Interviewer: How does a binder hold a surface where small greasy patches lie among exposed backbone and polar side chains? That is the problem posed by this ferredoxin from Eubacteriales.

The target: MKRLKFAKSKCIGCQLCAQACSAMHEGEYAPSKARIGIETYYDKGGELKYKDSFCILCGICKKQCPVDAISLEEHIIVDHDKCIGCGVCQRACPKKVIRIRDEKSYICDTCDGDPACVKICPQNALTFE

The starting minibinder, 82 residues long: QRKKLLKYFLKILKKMREKYGKDISKDIEKLEKILEKEIDEEIDEKILEKNIEIAKKLIKKYPEYKQQLMGYYNILKYILKQ

In silico complex, binder last:
Amino acid sequence: MKRLKFAKSKCIGCQLCAQACSAMHEGEYAPSKARIGIETYYDKGGELKYKDSFCILCGICKKQCPVDAISLEEHIIVDHDKCIGCGVCQRACPKKVIRIRDEKSYICDTCDGDPACVKICPQNALTFE
Amino acid sequence: QRKKLLKYFLKILKKMREKYGKDISKDIEKLEKILEKEIDEEIDEKILEKNIEIAKKLIKKYPEYKQQLMGYYNILKYILKQ
């Protein structure tokens, strides 16, 4: 089962991956609507630090969904007809990558095996393997 | 490599301007014009330093767009270090 892998040492914090993800899924360059993320901040010494949010396919969201709207095949699948937007999956996610918006859950789907975030990364910090 | 990064960001800036409205589009338009001039020329470090300071001000002025503007700031810092 292939998943996204992130090499922090190669990342420059450009946010192109999150913007490509939101453009692919939502038609707009809005990192808050992306299904992946990298938060950047500077520590007290001025060094750039990262908090990454990429799905690891652990399946905890599937196990915790009270309406059985989530399945795991090649990637996580959310049935939006069943999903009630309760947020249980978001709170349970160890990578804090799940978005709740308009009373629905949005989870990375790997762009059906062809991730836009991998293709856009200029530093090759993201791989799909 | 540096030109490729700036071209990618320039596309993002133009989309953001179209999407996020008049106030952000004015400041973004100024940055776009500067970048378009410099894309085909050698990168002037003094201009990059000025753009870094502008990006810092925009991050403080427009907290709603912080993530997008932080991405730009980080690109400029990376280019300057090269």

Designer: It has to cover the greasy parts while giving the polar groups partners. On binder helix 1, L5 and Y8 cover target I12, L16, I120 and P122, and K19 pairs with target E28. On helix 4, N74 hydrogen-bonds to target T40, Y42 and the G13 backbone. All structures and binding effects here are computed, with none tested experimentally.

Interviewer: Call the best design so far the parent. True or false: K15L+Y78W strengthens binding.

Designer: False; predicted binding is essentially unchanged, so the parent stays. Leucine rests on target Y29 as lysine did, and tryptophan takes over tyrosine's contact with target I12. Elsewhere, binder K19 and Y20 give up contacts with target E28 and Y29.

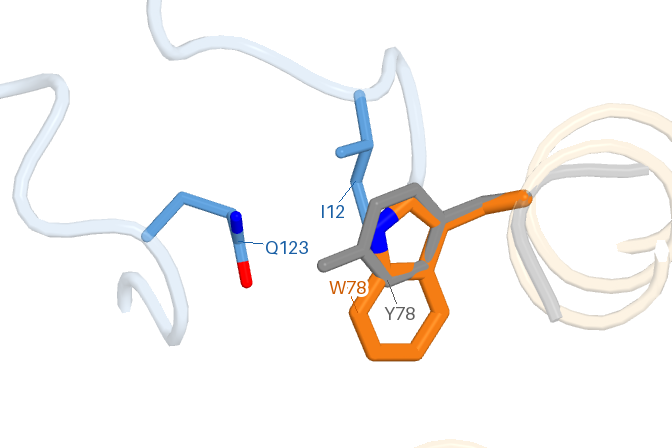
Y78W beside target I12 and Q123, with the old side chain gray, the new one orange and target residues blue. In every panel, a dashed line is a polar contact in that particular model; the discussion ignores those that don't recur across predictions.

Interviewer: Is complex formation favored or disfavored by Q67F+M70F+Y78N?

Designer: Strongly disfavored, in the prediction. In the parent, Q67 hydrogen-bonds to target Q15, M70 lies against target Y42, and Y78 covers target I12. The variant cannot be placed reliably on the target, so contacts can't tell us which swap does the harm.

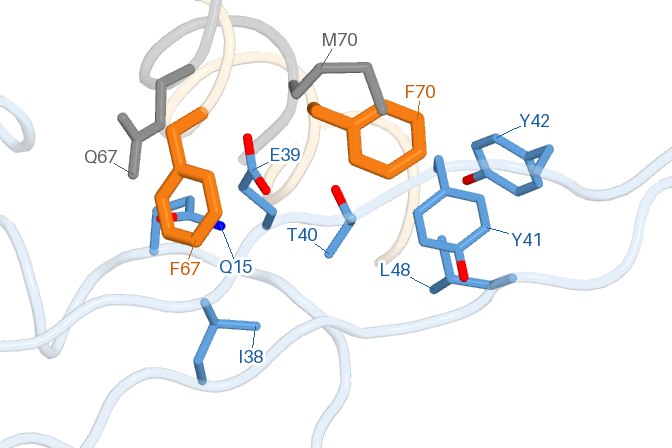
Q67F+M70F laid onto the parent's pose, near target Q15, T40 and Y42.

Interviewer: Would a K15P+Q68H variant lose its grip?

Designer: No, its modeled grip stays about the same. P15 still touches target Y29, though proline usually strains a helix. H68 keeps glutamine's contact with target P31 and adds a hydrogen bond to the Y29 backbone, but the pair brings no net gain and isn't kept.

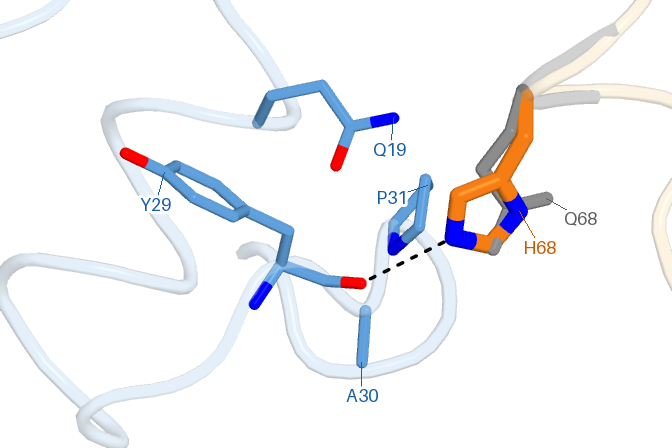
Q68H near target Q19, Y29, A30 and P31.

Interviewer: True or false: F9Y+K15S+Q68N strengthens binding.

Designer: True, predicted binding improves, and this becomes the parent. F9 had no steady contact, whereas Y9, with its added hydroxyl, hydrogen-bonds to target Q19 and the C14 backbone and leans on L16. S15 stays against target Y29, and N68 bonds to that residue's backbone. Binder Y20 loses its own bond there, and Q67 leaves target Q15. Y9 is a plausible source of the gain, but no variant isolates it.

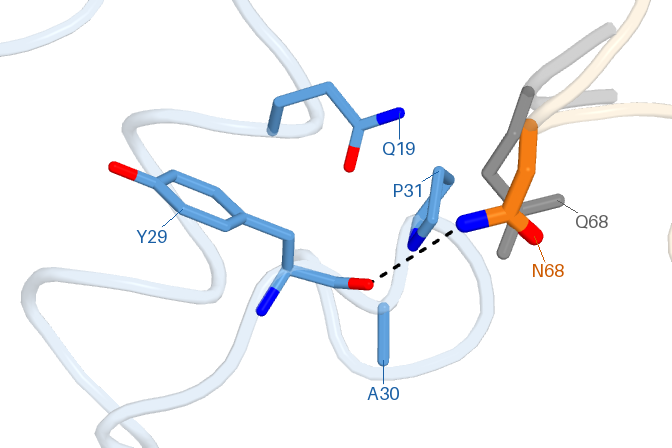
Q68N near target Q19, Y29, A30 and P31.

Interviewer: Does N74R+Y78N favor or disfavor the complex?

Designer: It is predicted to disfavor it heavily, and no dependable bound arrangement emerges. Arginine may be too long to reproduce N74's bonds to target G13, T40 and Y42, while N78 lacks the ring that covered target I12. Either could be responsible.

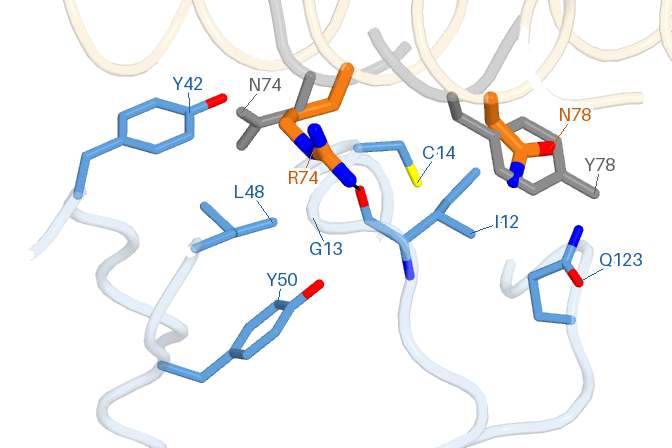
N74R+Y78N with target I12, G13, C14 and Y42.

Interviewer: Would K11R loosen the binder's hold?

Designer: No, the expected hold is much the same, and the parent stands. K11 lies against target Y29, while arginine only grazes it, which suggests that this contact contributes little.

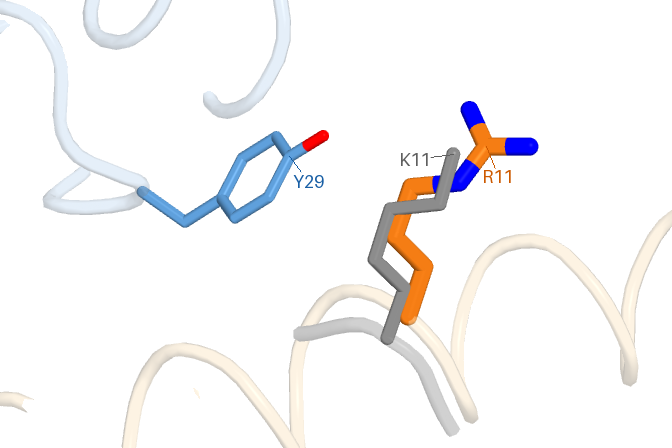
K11R beside target Y29.

Interviewer: True or false: Q67H+G71V improves binding.

Designer: False; computed binding is far weaker, with no trustworthy placement of the binder. In the parent, Q67 touches target P31, and G71 skims target G13, C14 and Q15. A branched valine probably has no room where helix 4 passes that loop, though the histidine may share the blame.

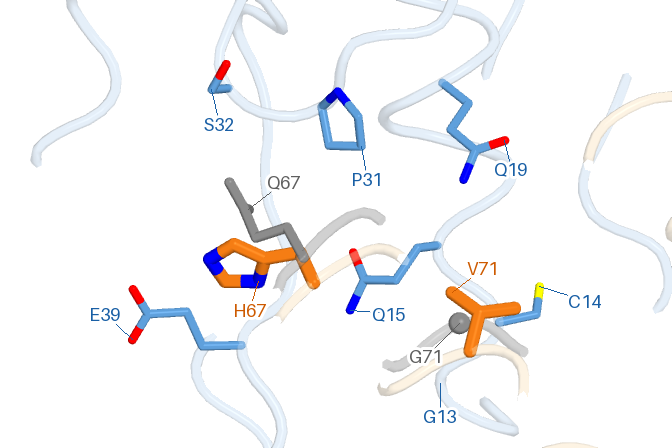
Q67H+G71V with target G13, C14, Q15 and P31.

Interviewer: Is the complex favored or disfavored by L5M?

Designer: Favored, by prediction, and the swap is carried forward. In this parent L5 reaches only target P122, whereas methionine also reaches I12 and L16. Its longer, flexible chain seems to fit that hydrophobic patch better, even though binder Y9 loses its bond to target Q19.

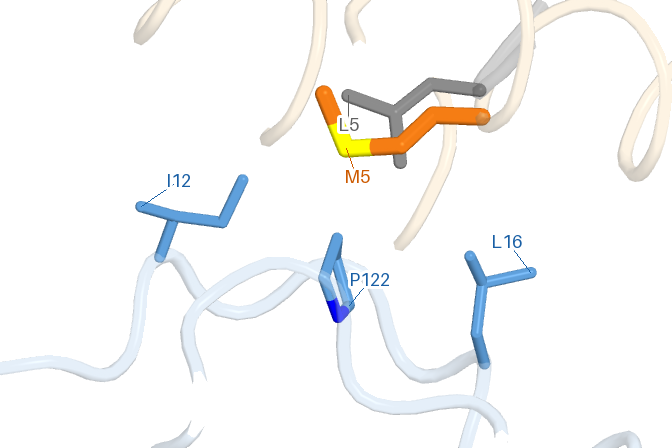
L5M among target I12, L16 and P122.

Interviewer: If I75N were made, would the binder lose grip?

Designer: Yes, its modeled grip loosens greatly. I75 sits against target C14, while asparagine merely brushes C14 and I12. Binder M5, S15 and Q67 also shed contacts, although K4 gains one with target I120. An amide here probably gives up water without finding a hydrogen-bond partner.

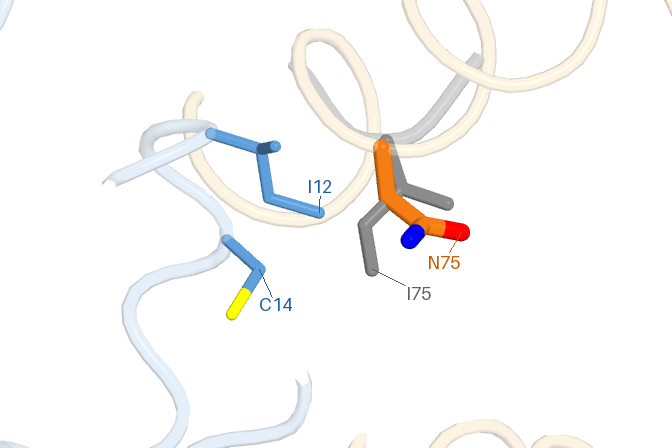
I75N beside target I12 and C14.

Interviewer: True or false: L13Y+K77R strengthens binding.

Designer: True, binding is predicted to improve, and both swaps join the parent. R77 keeps lysine's contact with target Y42 and adds a hydrogen bond to the G46 backbone, a job suited to arginine's reach. Binder position 13 has no steady target contact before or after, but an indirect contribution can't be excluded.

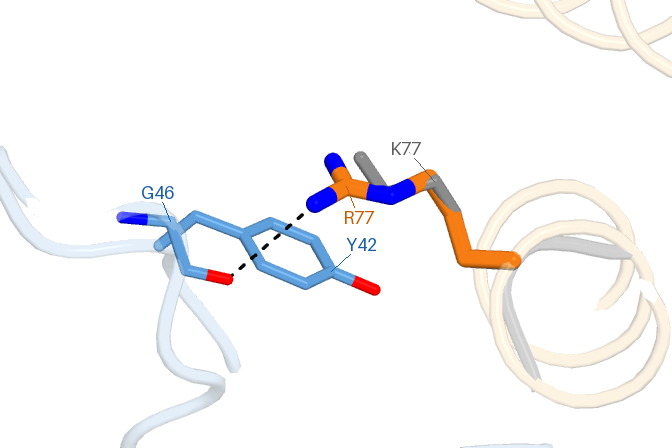
K77R with target Y42 and G46.

Interviewer: Does K19Y+Y20F+Y78H favor or disfavor association?

Designer: It sharply disfavors it in the model. Y19 moves onto target Y29, giving up lysine's salt bridge to E28, and F20 lacks the hydroxyl that bonded to E28 in this parent. H78 still touches target I12, and N68 gains a bond to target Q19. Leaving E28 without partners is a likely cost, though the swaps aren't separated.

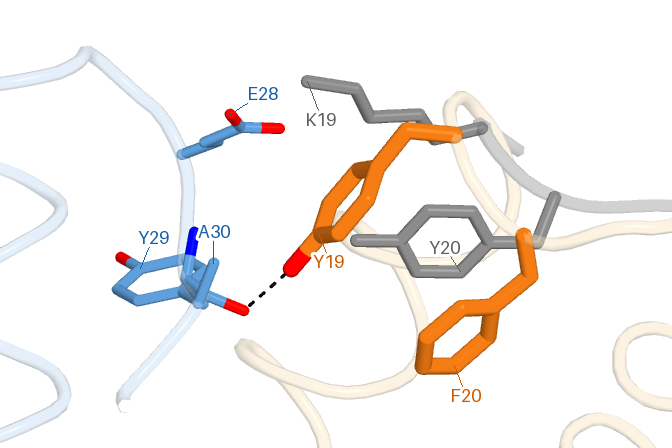
K19Y+Y20F near target E28, Y29 and A30.

Interviewer: Would Y8L+Y20R+Y78P cost the binder its grip?

Designer: Yes, the predicted grip is far looser. L8 still meets target L16 and I120, but R20 hardly reaches target E28, and binder K19's salt bridge disappears too. P78 loses tyrosine's contact with target I12 and may distort helix 4.

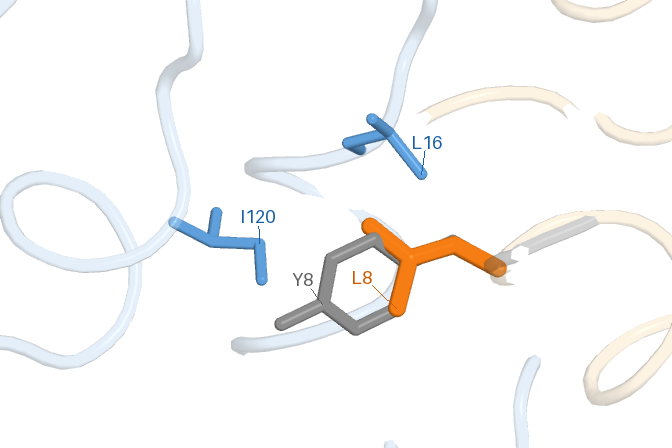
Y8L beside target L16 and I120.

Interviewer: True or false: M5K+R77E tightens binding.

Designer: False; expected binding is much weaker. K5 keeps target I12 and P122 and bonds to Q123, but it loses L16 and brings a charge to a greasy patch. E77 scarcely touches target Y42 and loses the G46 bond, presumably because a carboxylate cannot donate to a backbone carbonyl.

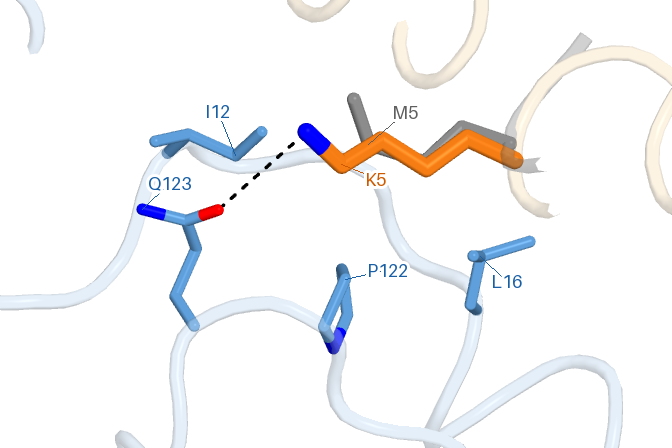
M5K among target I12, L16, P122 and Q123.

Interviewer: Is complex formation favored or disfavored by Q67E?

Designer: Neither; the prediction hardly moves, so Q67 stays. Glutamate keeps the contact with target P31 and adds S32, including a backbone hydrogen bond, while binder K19 sits less snugly on target E28. The cost of stripping water from a charge may offset the new bond.

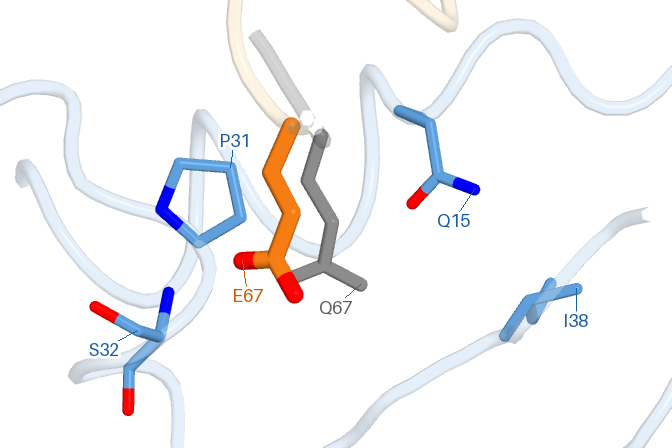
Q67E near target Q15, P31, S32 and I38.

Interviewer: Would a Y8I+Y9N variant hold less tightly?

Designer: Yes, its computed hold weakens. I8 keeps target L16 and I120, but N9 loses the bond to the target's C14 backbone and nearly loses L16, probably because it is too short. Binder K19's salt bridge also goes, and new contacts between N68 and target Q19 don't make up the difference.

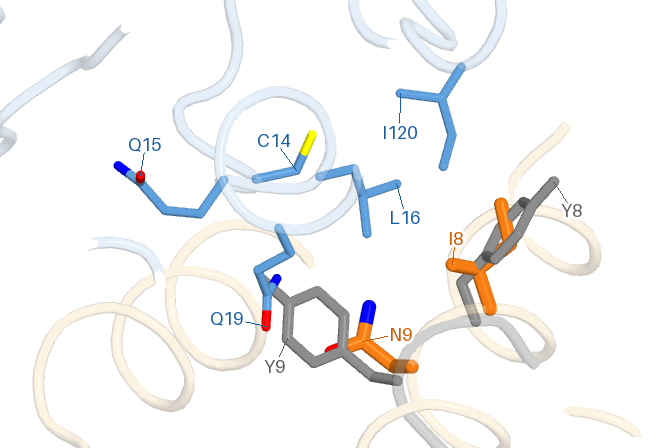
Y8I+Y9N with target C14, L16, Q19 and I120.

Interviewer: True or false: Y9D+Y78F strengthens binding.

Designer: False; predicted binding is far weaker. F78 still covers target I12, but D9 loses the bond to target C14 and only grazes L16, and N68 loses its bond to target Y29. Aspartate is short like asparagine, and its charge may be a further burden beside a leucine.

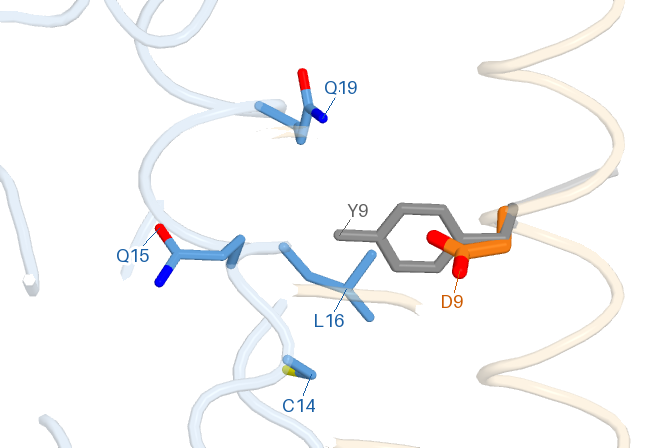
Y9D near target C14, Q15, L16 and Q19.

Interviewer: Which design comes out best overall?

Designer: The one carrying L5M+F9Y+L13Y+K15S+Q68N+K77R. It is predicted to bind far better than the start, with a confidently modeled interface.

Its sequence: QRKKMLKYYLKIYKSMREKYGKDISKDIEKLEKILEKEIDEEIDEKILEKNIEIAKKLIKKYPEYKQNLMGYYNILRYILKQ

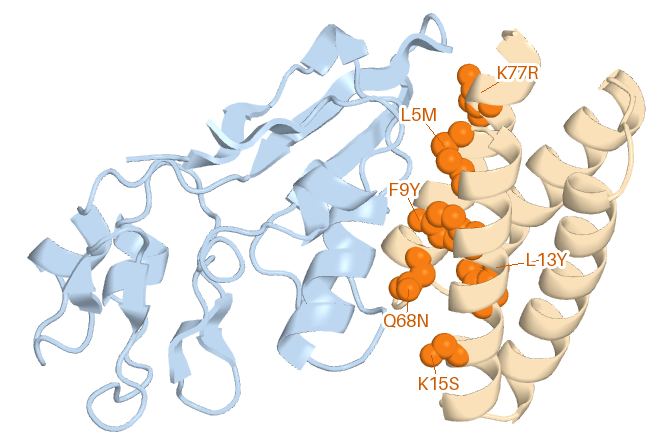
The final complex, with the target pale blue, the binder pale orange and side chains that differ from the start as orange spheres.

Interviewer: So what does this target want from a binder?

Designer: The predictions favor hydrophobic cover combined with hydrogen bonds to the target's loop backbone. On helix 1, that means a flexible, nonpolar M5 for target I12, L16 and P122, a hydrophobic side chain at 8 for target L16 and I120, and Y9 reaching the target's C14 backbone. K19 and Y20 supply a positive charge and a hydroxyl for target E28.

On helix 4, they favor a compact amide at 74 for target G13, T40 and Y42, a nonpolar I75 on target C14, a long donor such as R77 for target G46, and an aromatic ring at 78 over target I12. N68 bonds to the target's Y29 backbone, though that position, like 11 and 15, seems to accept alternatives.

The clearest thing to avoid is a polar residue like asparagine at 75. The other warnings come from combined swaps and are less certain: bulk at 71 or 74, charge at 5, short polar residues at 9, an acid at 77, asparagine or proline at 78, and removing the partners of target E28.